Client: Which surface of the target does this antibody Fv cover?

Consultant: It covers several strands and the neighbouring loops of a cold-shock DNA-binding domain protein from Rhodospirillales, a patch that mixes exposed aromatic rings with lysines and acidic residues.

Client: The target sequence is: MAFGTVKWFNATKGYGFIQPEDGSKDVFLHVSDVQRSGLREPREGERLQYDLQQGQQGKVSATNLRQA

The starting Fv is: VH: QVQLVQSGAEVKKPGASVKVSCKAFGYTFTDSYIHWVRQAPGQGLEWVGWIVILFGKTNYAQKFQGRVTMTRDTSISTAYMELSRLRSDDTAVYYCARTELSFNNLDIWGQGTMVTVSS VL: DIQMTQSPSSVSASVGDRVTIACRASESISPTLNWYQQRPGKAPQLLIYAASTLHSGVPSRFSGSGSGTDFTLTINSLQPEDFATYYCQQMRLLPVTFGGGTKLEIK

In silico complex, binder last:
């Protein structure tokens, strides 16, 4: 369980990044996880709560998103 | 090698505009952000803004909002900063600098472009 | 905006000395604090990122520490090429902000 701030999200490209509050590397945010979590399009600066999941190519991604 | 190469020095009169270019070499330009940072003679570093290269979203420091435009041309791996309504206190060296995706630092800097504003 | 305060603003030191430079943020930025070296007439160069991680190619005599609001750059056994201005910088929140700089001069 983690908290972070949306750095940017591009709905046309279908992804964005979250900057974690703990200062670790940015976490990948895919539109499918946004939709699966029942959230509207994330906005820059929005604080989210999420779970970390090992993503493709060594990237860590955010799942189970909730507005914090 | 990875580098950023900027356009040459500019001398402008008050009220004019300047457009500085920053060409990227040796890496995938769309996998980065480009920041612009300026330094007045004898002074510290001042962040002007940044652009997300992949899709062109920008953020500007409040003091430059309305006077600065940052763009890029991905076909030639080049970022641009245009500053309008120049005044003498805009005299500075303007640097471009890269942030790699997933990182939060300025790991590669251009050589700087001196912009002098004088009447 | 997050204000970054560096101290001292300048320091005189000799080759071989150990120097410590402080950086304080007006609110927590841990650990997204970076350090840059700027030699006279040159562009800044990244030294340390994420408070304590040395950038590739940076000599081990440079080290960074700190968390929260208080951060330190330490240079052990100063070399002639280390006489430069050093800047801290936060990139946790926009706008990106820099400290005022610390000029390290040869004695």
């Amino acid at each position: 369980m983690a908290f972070g701030t949306v750095k940017w999200f591009n709905a046309t490209k279908g992804y964005g990044f979250i900057q974690p509050e703990d200062g670790s590397k940015d976490v990948f945010l895919h539109v499918s996880d946004v939709q699966r979590s029942g959230l509207r399009e994330p906005r820059e600066g929005e604080r989210l709560q999420y779970d970390l999941q090992q993503g493709q190519q060594g990237k860590v991604s955010a799942t189970n998103l909730r507005q914090a | 090698q990875v580098q950023l190469v900027q356009s040459g020095a500019e001398v402008k009169k008050p009220g004019a505009s300047v457009k500085v270019s920053c060409k990227a070499f040796g890496y995938t330009f769309t996998d980065s952000y480009i920041h612009w940072v300026r330094q007045a003679p004898g002074q510290g570093l001042e962040w002007v803004g940044w652009i997300v290269i992949l899709f062109g979203k920008t953020n500007y420091a409040q003091k430059f909002q309305g006077r600065v435009t940052m763009t890029r041309d991905t076909s030639i791996s080049t970022a641009y900063m245009e500053l309008s309504r120049l005044r003498s206190d805009d005299t500075a060296v303007y640097y471009c600098a890269r942030t790699e995706l997933s990182f939060n630092n300025l790991d590669i800097w251009g050589q700087g472009t001196m912009v002098t504003v004088s009447s | 905006d997050i204000q970054m305060t560096q101290s001292p603003s300048s320091v005189s030191a000799s080759v071989g000395d150990r120097v410590t430079i402080a950086c304080r943020a007006s609110e927590s930025i841990s650990p997204t604090l970076n350090w840059y070296q700027q030699r006279p007439g040159k562009a800044p160069q990244l030294l340390i990122y994420a408070a304590s991680t040395l950038h590739s190619g940076v000599p081990s005599r440079f080290s960074g520490s700190g968390s929260g609001t208080d951060f330190t750059l330490t240079i052990n056994s100063l070399q002639p090429e280390d006489f430069a201005t050093y800047y801290c910088q936060q990139m946790r929140l926009l706008p990106v902000t820099f400290g005022g700089g610390t000029k390290l001069e040869i004695k």

Consultant: I number each chain sequentially, marking the binder's heavy and light chains H: and L: and leaving target residues unprefixed. All structures and binding outcomes here are computer predictions, not measurements.

Client: How does H:Y33E + L:P31K compare with the start?

Consultant: It underperforms in silico. Originally, H:Tyr33 lies against Lys7 and Trp8 and hydrogen-bonds to Trp8, while L:Pro31 rests on Asp22 and Gly23. The variant has no reliable pose. Losing the aromatic ring may be costly, but this pair alone cannot assign blame.

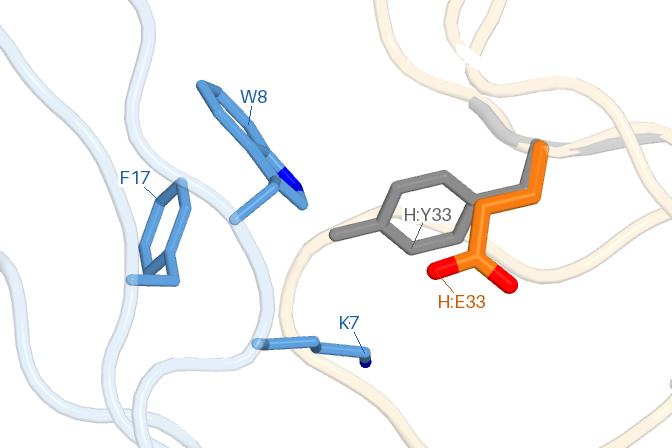
H:Y33E is overlaid on the earlier pose, with the old side chain gray, the new one orange, and target Lys7, Trp8 and Phe17 blue. Each close-up shows one of several predicted models, with close polar atoms joined by dashes; some don't hold up in repeat predictions, and the text doesn't count them.

Client: What about H:W50H + H:K57N?

Consultant: This variant also underperforms the start. H:Trp50 packs against Lys7, and H:Lys57 forms a salt bridge with Glu44. The new contacts are uncertain, though histidine offers less packing surface and neutral asparagine cannot keep a salt bridge.

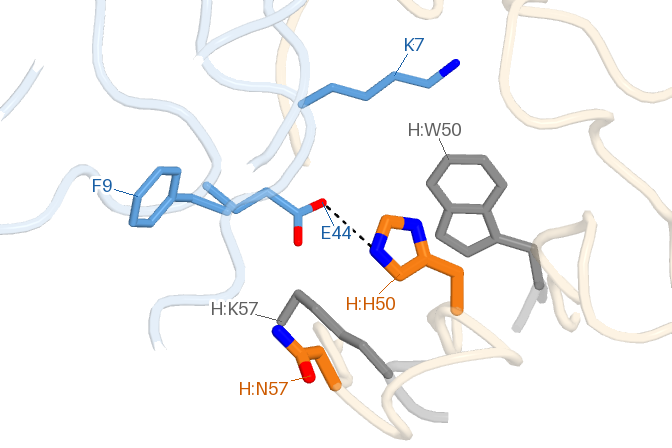
H:W50H and H:K57N appear with target Lys7, Phe9 and Glu44.

Client: And H:W50P + H:S102F?

Consultant: The start outperforms it in silico. The swaps remove the ring beside Lys7 and enlarge H:Ser102, whose backbone hydrogen-bonds to that of Asp26. Without a dependable pose, I can only suggest that proline distorts the backbone or phenylalanine crowds the site.

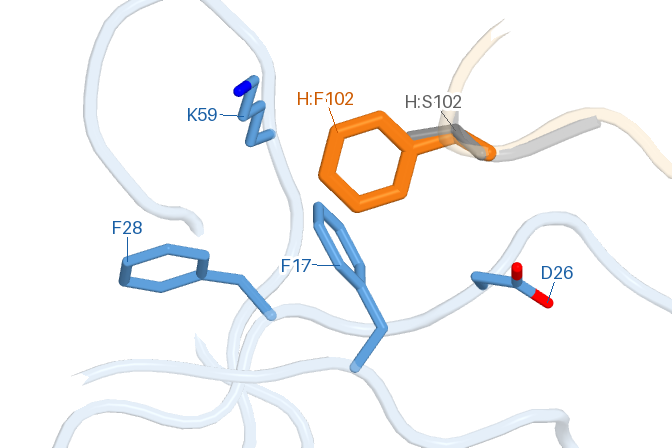
H:S102F is overlaid on the earlier pose near target Phe17, Asp26, Phe28 and Lys59.

Client: What does H:L54I do alone?

Consultant: It underperforms the start. H:Leu54 leans on Lys13, and the isoleucine cannot be placed with confidence. Leucine and isoleucine are both hydrophobic and equal in size, and the contacts leave this result unexplained.

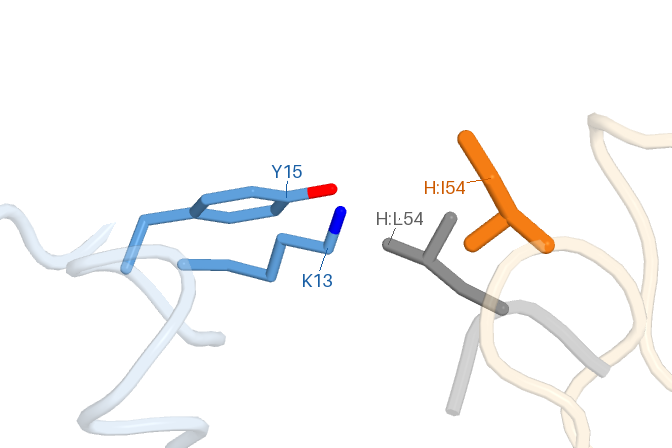
H:L54I is shown beside target Lys13 and Tyr15.

Client: How does H:N59Y + H:S102R fare?

Consultant: In silico, it underperforms the start. H:Asn59 hydrogen-bonds to Glu44, and H:Ser102 pairs with the Asp26 backbone. Both replacements are much larger and might disturb these close polar contacts, although their placement is unresolved.

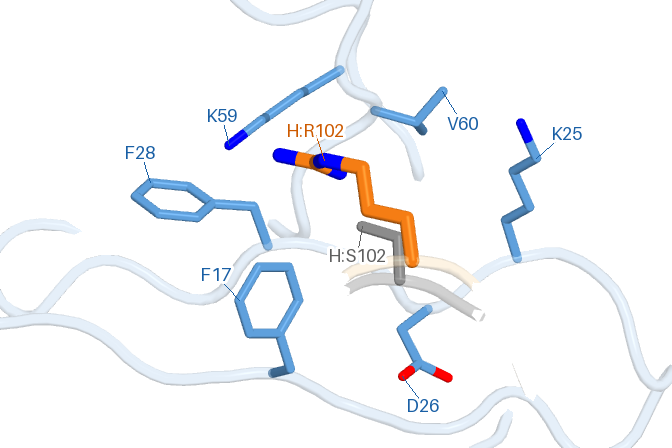
H:S102R is overlaid on the earlier pose near target Phe17, Lys25, Asp26 and Phe28.

Client: What happens with H:Y33E + L:R92K?

Consultant: It underperforms the start too. Besides the tyrosine on Trp8, it replaces L:Arg92, which hydrogen-bonds to the backbone of Gln19 and Pro20 and lies against Glu21. Lysine keeps the charge with fewer hydrogen-bonding options, but no trustworthy pose shows whether that matters.

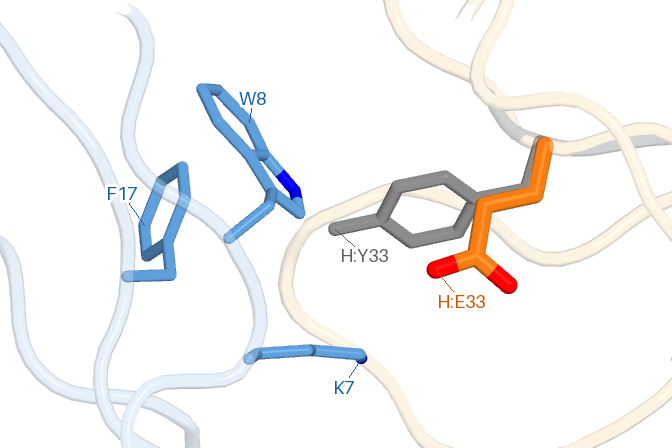
H:Y33E is overlaid on the earlier pose beside target Lys7, Trp8 and Phe17.

Client: And H:Y33E + L:R92E?

Consultant: Again the start outperforms the variant. The same contacts are at stake, and the new arrangement is uncertain. Glutamate at L:92 could repel Glu21, though the shared H:Y33E swap might account for both results.

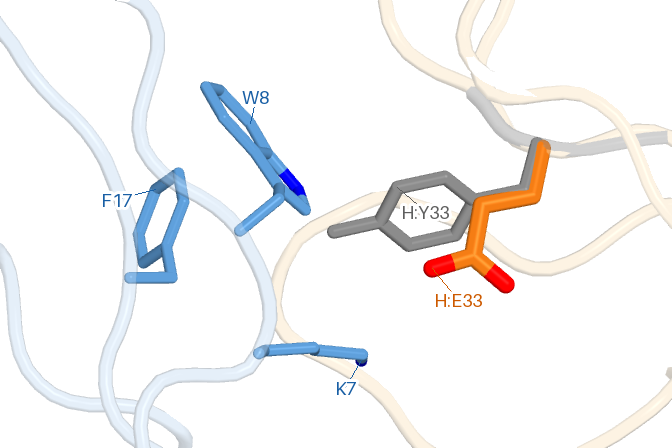
Target Lys7, Trp8 and Phe17 surround H:Y33E, overlaid on the earlier pose.

Client: What about L:P31K by itself?

Consultant: It outperforms the start in silico and becomes the best design so far. Lysine only grazes Asp22 and Gly23, where proline packed, and H:Trp50 loses its contact with Lys7, so packing does not explain the gain. A positive charge near this acidic loop may help. The result also points to H:Y33E as the liability in the first variant.

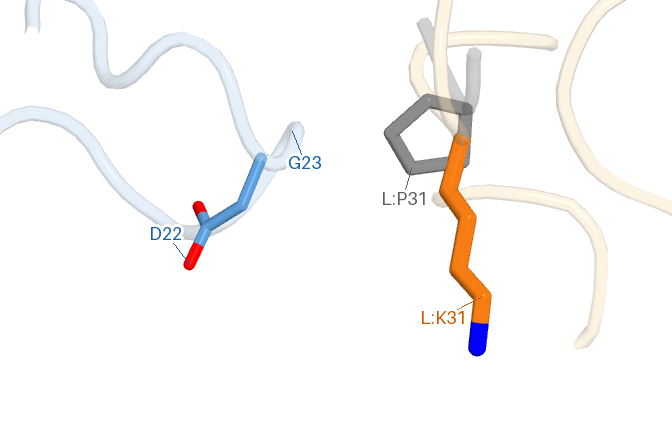
L:P31K is shown with target Asp22 and Gly23.

Client: Keeping that swap, how does H:F55N + L:R92N do?

Consultant: It underperforms the best design so far by a wide margin. H:Phe55 covers Trp8 and Asn10, while L:Arg92 rests on Glu21. Short, polar asparagines probably offer less packing at both sites, but their positions cannot be trusted.

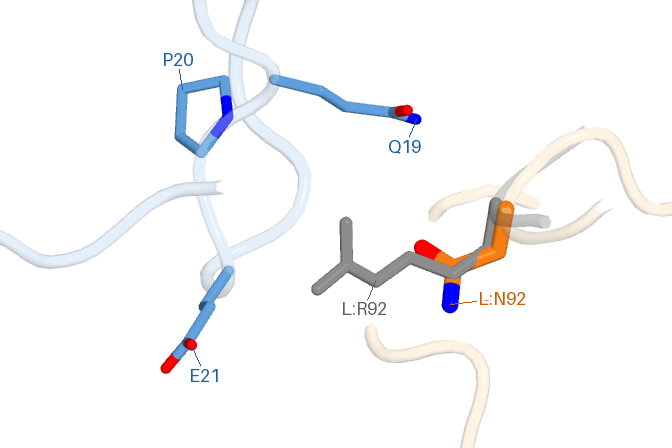
L:R92N is overlaid on the earlier pose near target Gln19, Pro20 and Glu21.

Client: And H:Y33F + H:F103M?

Consultant: This pair greatly underperforms in silico. Phenylalanine lacks the hydroxyl that H:Tyr33 presumably uses to bond with Trp8, and methionine replaces the H:Phe103 ring lying on Lys25. No reliable pose emerges, and the effects cannot be separated.

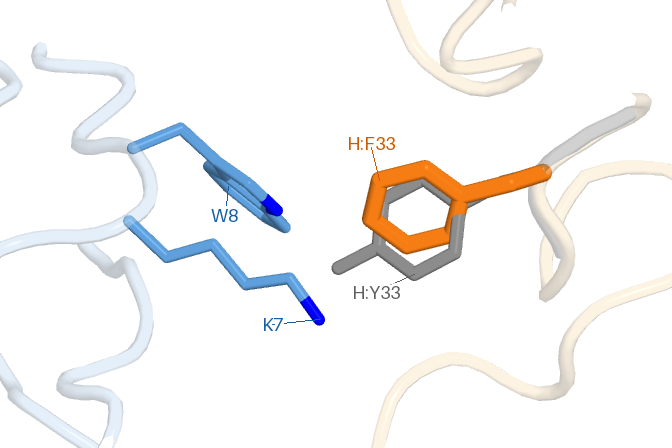
H:Y33F is overlaid on the earlier pose beside target Lys7 and Trp8.

Client: What does H:L54I do with L:Lys31 present?

Consultant: It performs about level with the best design so far and is not kept. Packing on Lys13 gives way to a faint touch on Tyr15, while H:Trp50 gains contact with Lys7 and H:Val52 with Trp8, perhaps in compensation. Since the same swap underperforms in the starting design, its effect appears to depend on context.

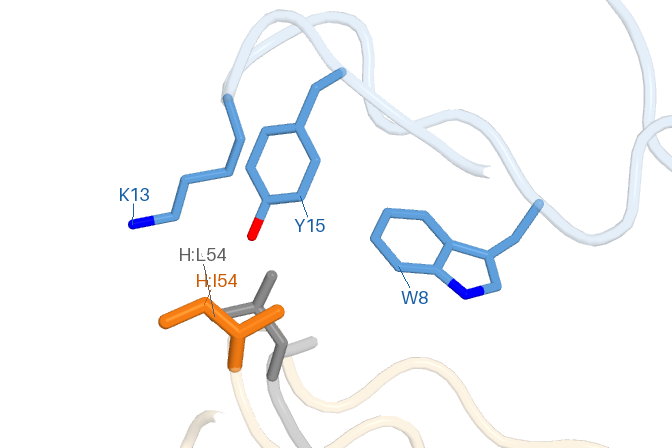
H:L54I appears with target Trp8, Lys13 and Tyr15.

Client: What comes of H:Y33G + H:L101F?

Consultant: The best design so far outperforms it by a long way. Glycine removes the whole side chain that meets Lys7 and Trp8, and phenylalanine adds bulk where H:Leu101 sits against Phe17. A gap at one site or crowding at the other could be responsible, but the pose is too uncertain to tell.

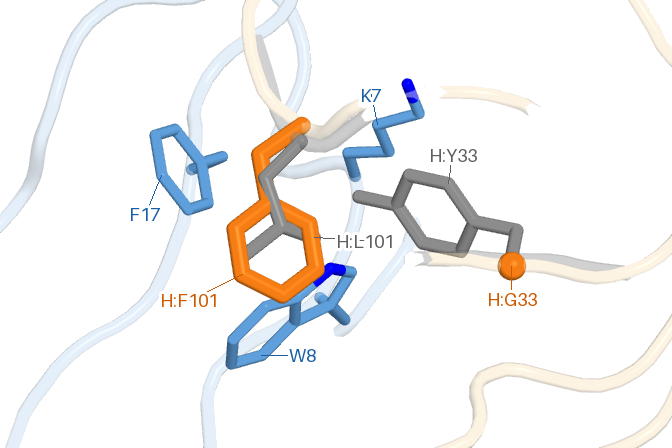
H:Y33G and H:L101F are overlaid on the earlier pose beside target Lys7, Trp8 and Phe17.

Client: How about H:F55I + L:S30F?

Consultant: It outperforms the best design so far in silico, and both swaps carry forward. H:Ile55 keeps the contacts with Trp8 and Asn10 and adds Lys13. L:Phe30 trades serine's hydrogen bonds to the Asp22 and Gly23 backbone for packing against Glu21. Elsewhere, H:Trp50 meets Lys7, and H:Val52 and H:Lys57 meet Trp8. A closer fit around that tryptophan is a plausible reason, though neither swap is isolated.

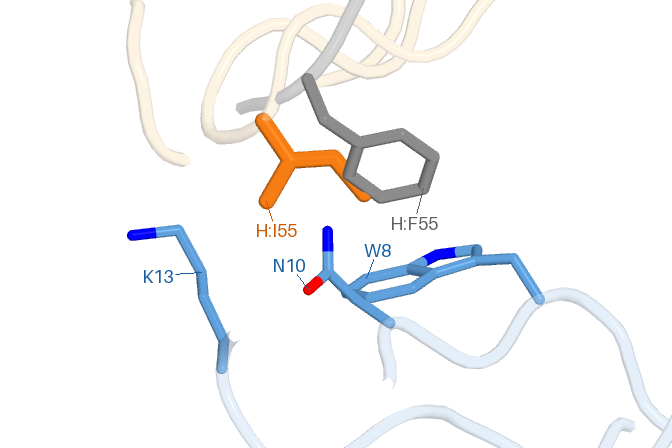
H:F55I is shown with target Trp8, Asn10 and Lys13.

Client: What about H:V52L + L:F30H?

Consultant: It underperforms heavily. H:Val52 sits on Trp8 and L:Phe30 on Glu21, and neither replacement can be placed reliably. The longer leucine may not fit beside Trp8, or the more polar histidine may pack less well than phenylalanine.

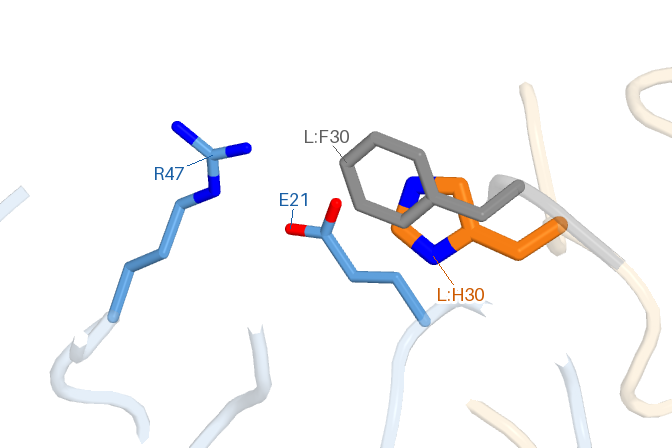
L:F30H appears near target Glu21 and Arg47.

Client: How does H:Y33W + L:M91Y fare?

Consultant: In silico, it greatly underperforms the best design so far. H:Trp33 still lies against Lys7 and Trp8 but lacks the hydrogen bond to Trp8, and the contacts of H:Trp50 with Lys7 and H:Val52 with Trp8 disappear. L:Tyr91 keeps methionine's backbone hydrogen bond to Gln19, adds packing against Gln19 and Gly23, and bonds to the Gly23 backbone. The L:Arg92 backbone also gains a bond to Gln19. The losses around Lys7 and Trp8 may outweigh these light-chain additions, though either larger ring could be at fault.

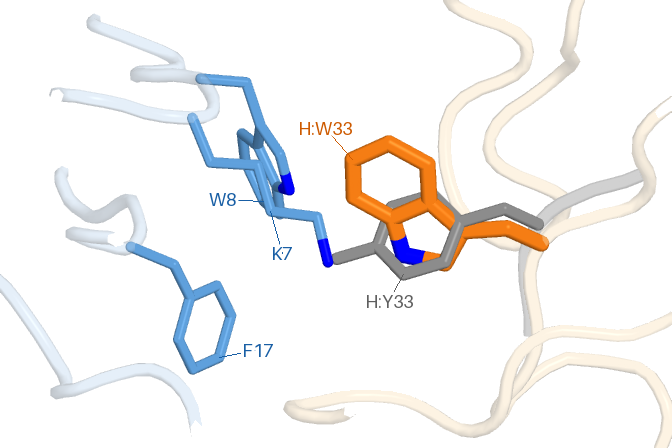
H:Y33W is shown beside target Lys7, Trp8 and Phe17.

Client: And H:S102T + L:M91S?

Consultant: This variant outperforms the best design so far and takes its place. H:Thr102 preserves the backbone pairing with Asp26 while adding only a methyl group. L:Ser91 keeps the backbone hydrogen bond to Gln19 and adds one from its side chain. A small hydroxyl plausibly suits the glutamine's amide better than methionine does, but the gain belongs to the pair.

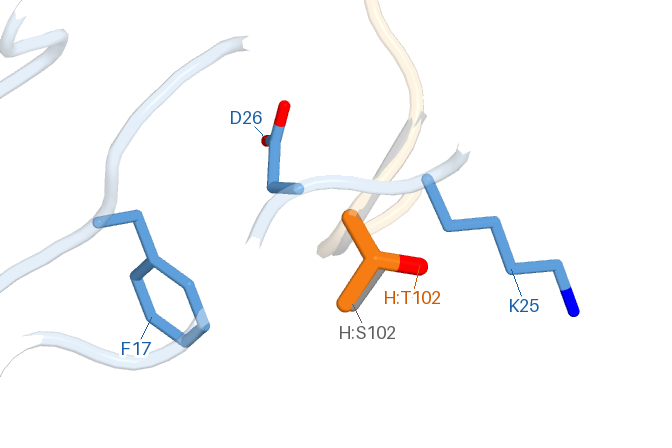
H:S102T appears with target Phe17, Lys25 and Asp26.

Client: What happens with H:L54I + H:F103S?

Consultant: It outperforms the best design so far in silico, and both swaps are kept. Where H:Leu54 only brushes Tyr15, H:Ile54 rests against Trp8. H:Ser103 gives up the ring's packing on Lys25 but retains the backbone hydrogen bond to Lys7, and H:Thr102 now meets Phe17. The smaller residue may let the loop settle closer to the aromatic patch. H:L54I alone brings no gain in earlier designs, so any benefit from it probably depends on the other swaps.

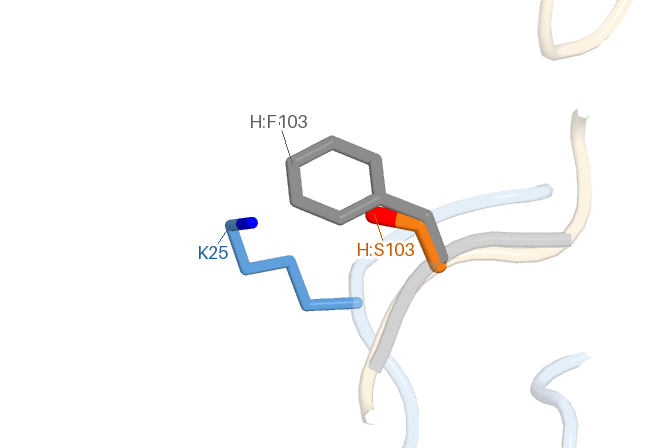
H:F103S is shown beside target Lys25.

Client: Which design is best overall?

Consultant: That last variant, which far outperforms the start in silico and has a confidently predicted interface. It carries H:L54I + H:F55I + H:S102T + H:F103S + L:S30F + L:P31K + L:M91S.

Its sequence is: VH: QVQLVQSGAEVKKPGASVKVSCKAFGYTFTDSYIHWVRQAPGQGLEWVGWIVIIIGKTNYAQKFQGRVTMTRDTSISTAYMELSRLRSDDTAVYYCARTELTSNNLDIWGQGTMVTVSS VL: DIQMTQSPSSVSASVGDRVTIACRASESIFKTLNWYQQRPGKAPQLLIYAASTLHSGVPSRFSGSGSGTDFTLTINSLQPEDFATYYCQQSRLLPVTFGGGTKLEIK

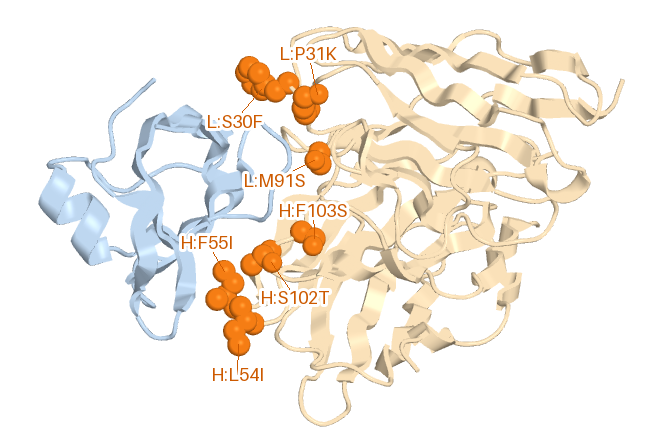
The whole final complex shows the target in pale blue and the binder in pale orange, with side chains that differ from the start as orange spheres.

Client: So what does this target want from a binder?

Consultant: The predictions favor a close hydrophobic fit around Lys7 and Trp8. H:Tyr33 supplies both a ring and a hydrogen bond, H:Trp50 lies along Lys7, and the branched H:Val52, H:Ile54 and H:Ile55 gather on Trp8. Nearby, positive H:Lys57 and polar H:Asn59 engage Glu44.

In the third heavy-chain loop, they favor H:Leu101 against Phe17, small residues at H:102 and H:103 whose backbones bond to Asp26 and Lys7, and H:Asn104 bonding to both. On the light chain, they favor a ring at L:30 against Glu21, lysine at L:31 beside the acidic loop, and a small hydroxyl at L:91 for Gln19.

They disfavor variants that replace H:Tyr33, even with another aromatic, remove H:Trp50, enlarge H:Val52, put a bulky residue at H:102, or put asparagine at H:55 and L:92. Most of that evidence comes from paired swaps, so it is firmer for the combinations than for any single position.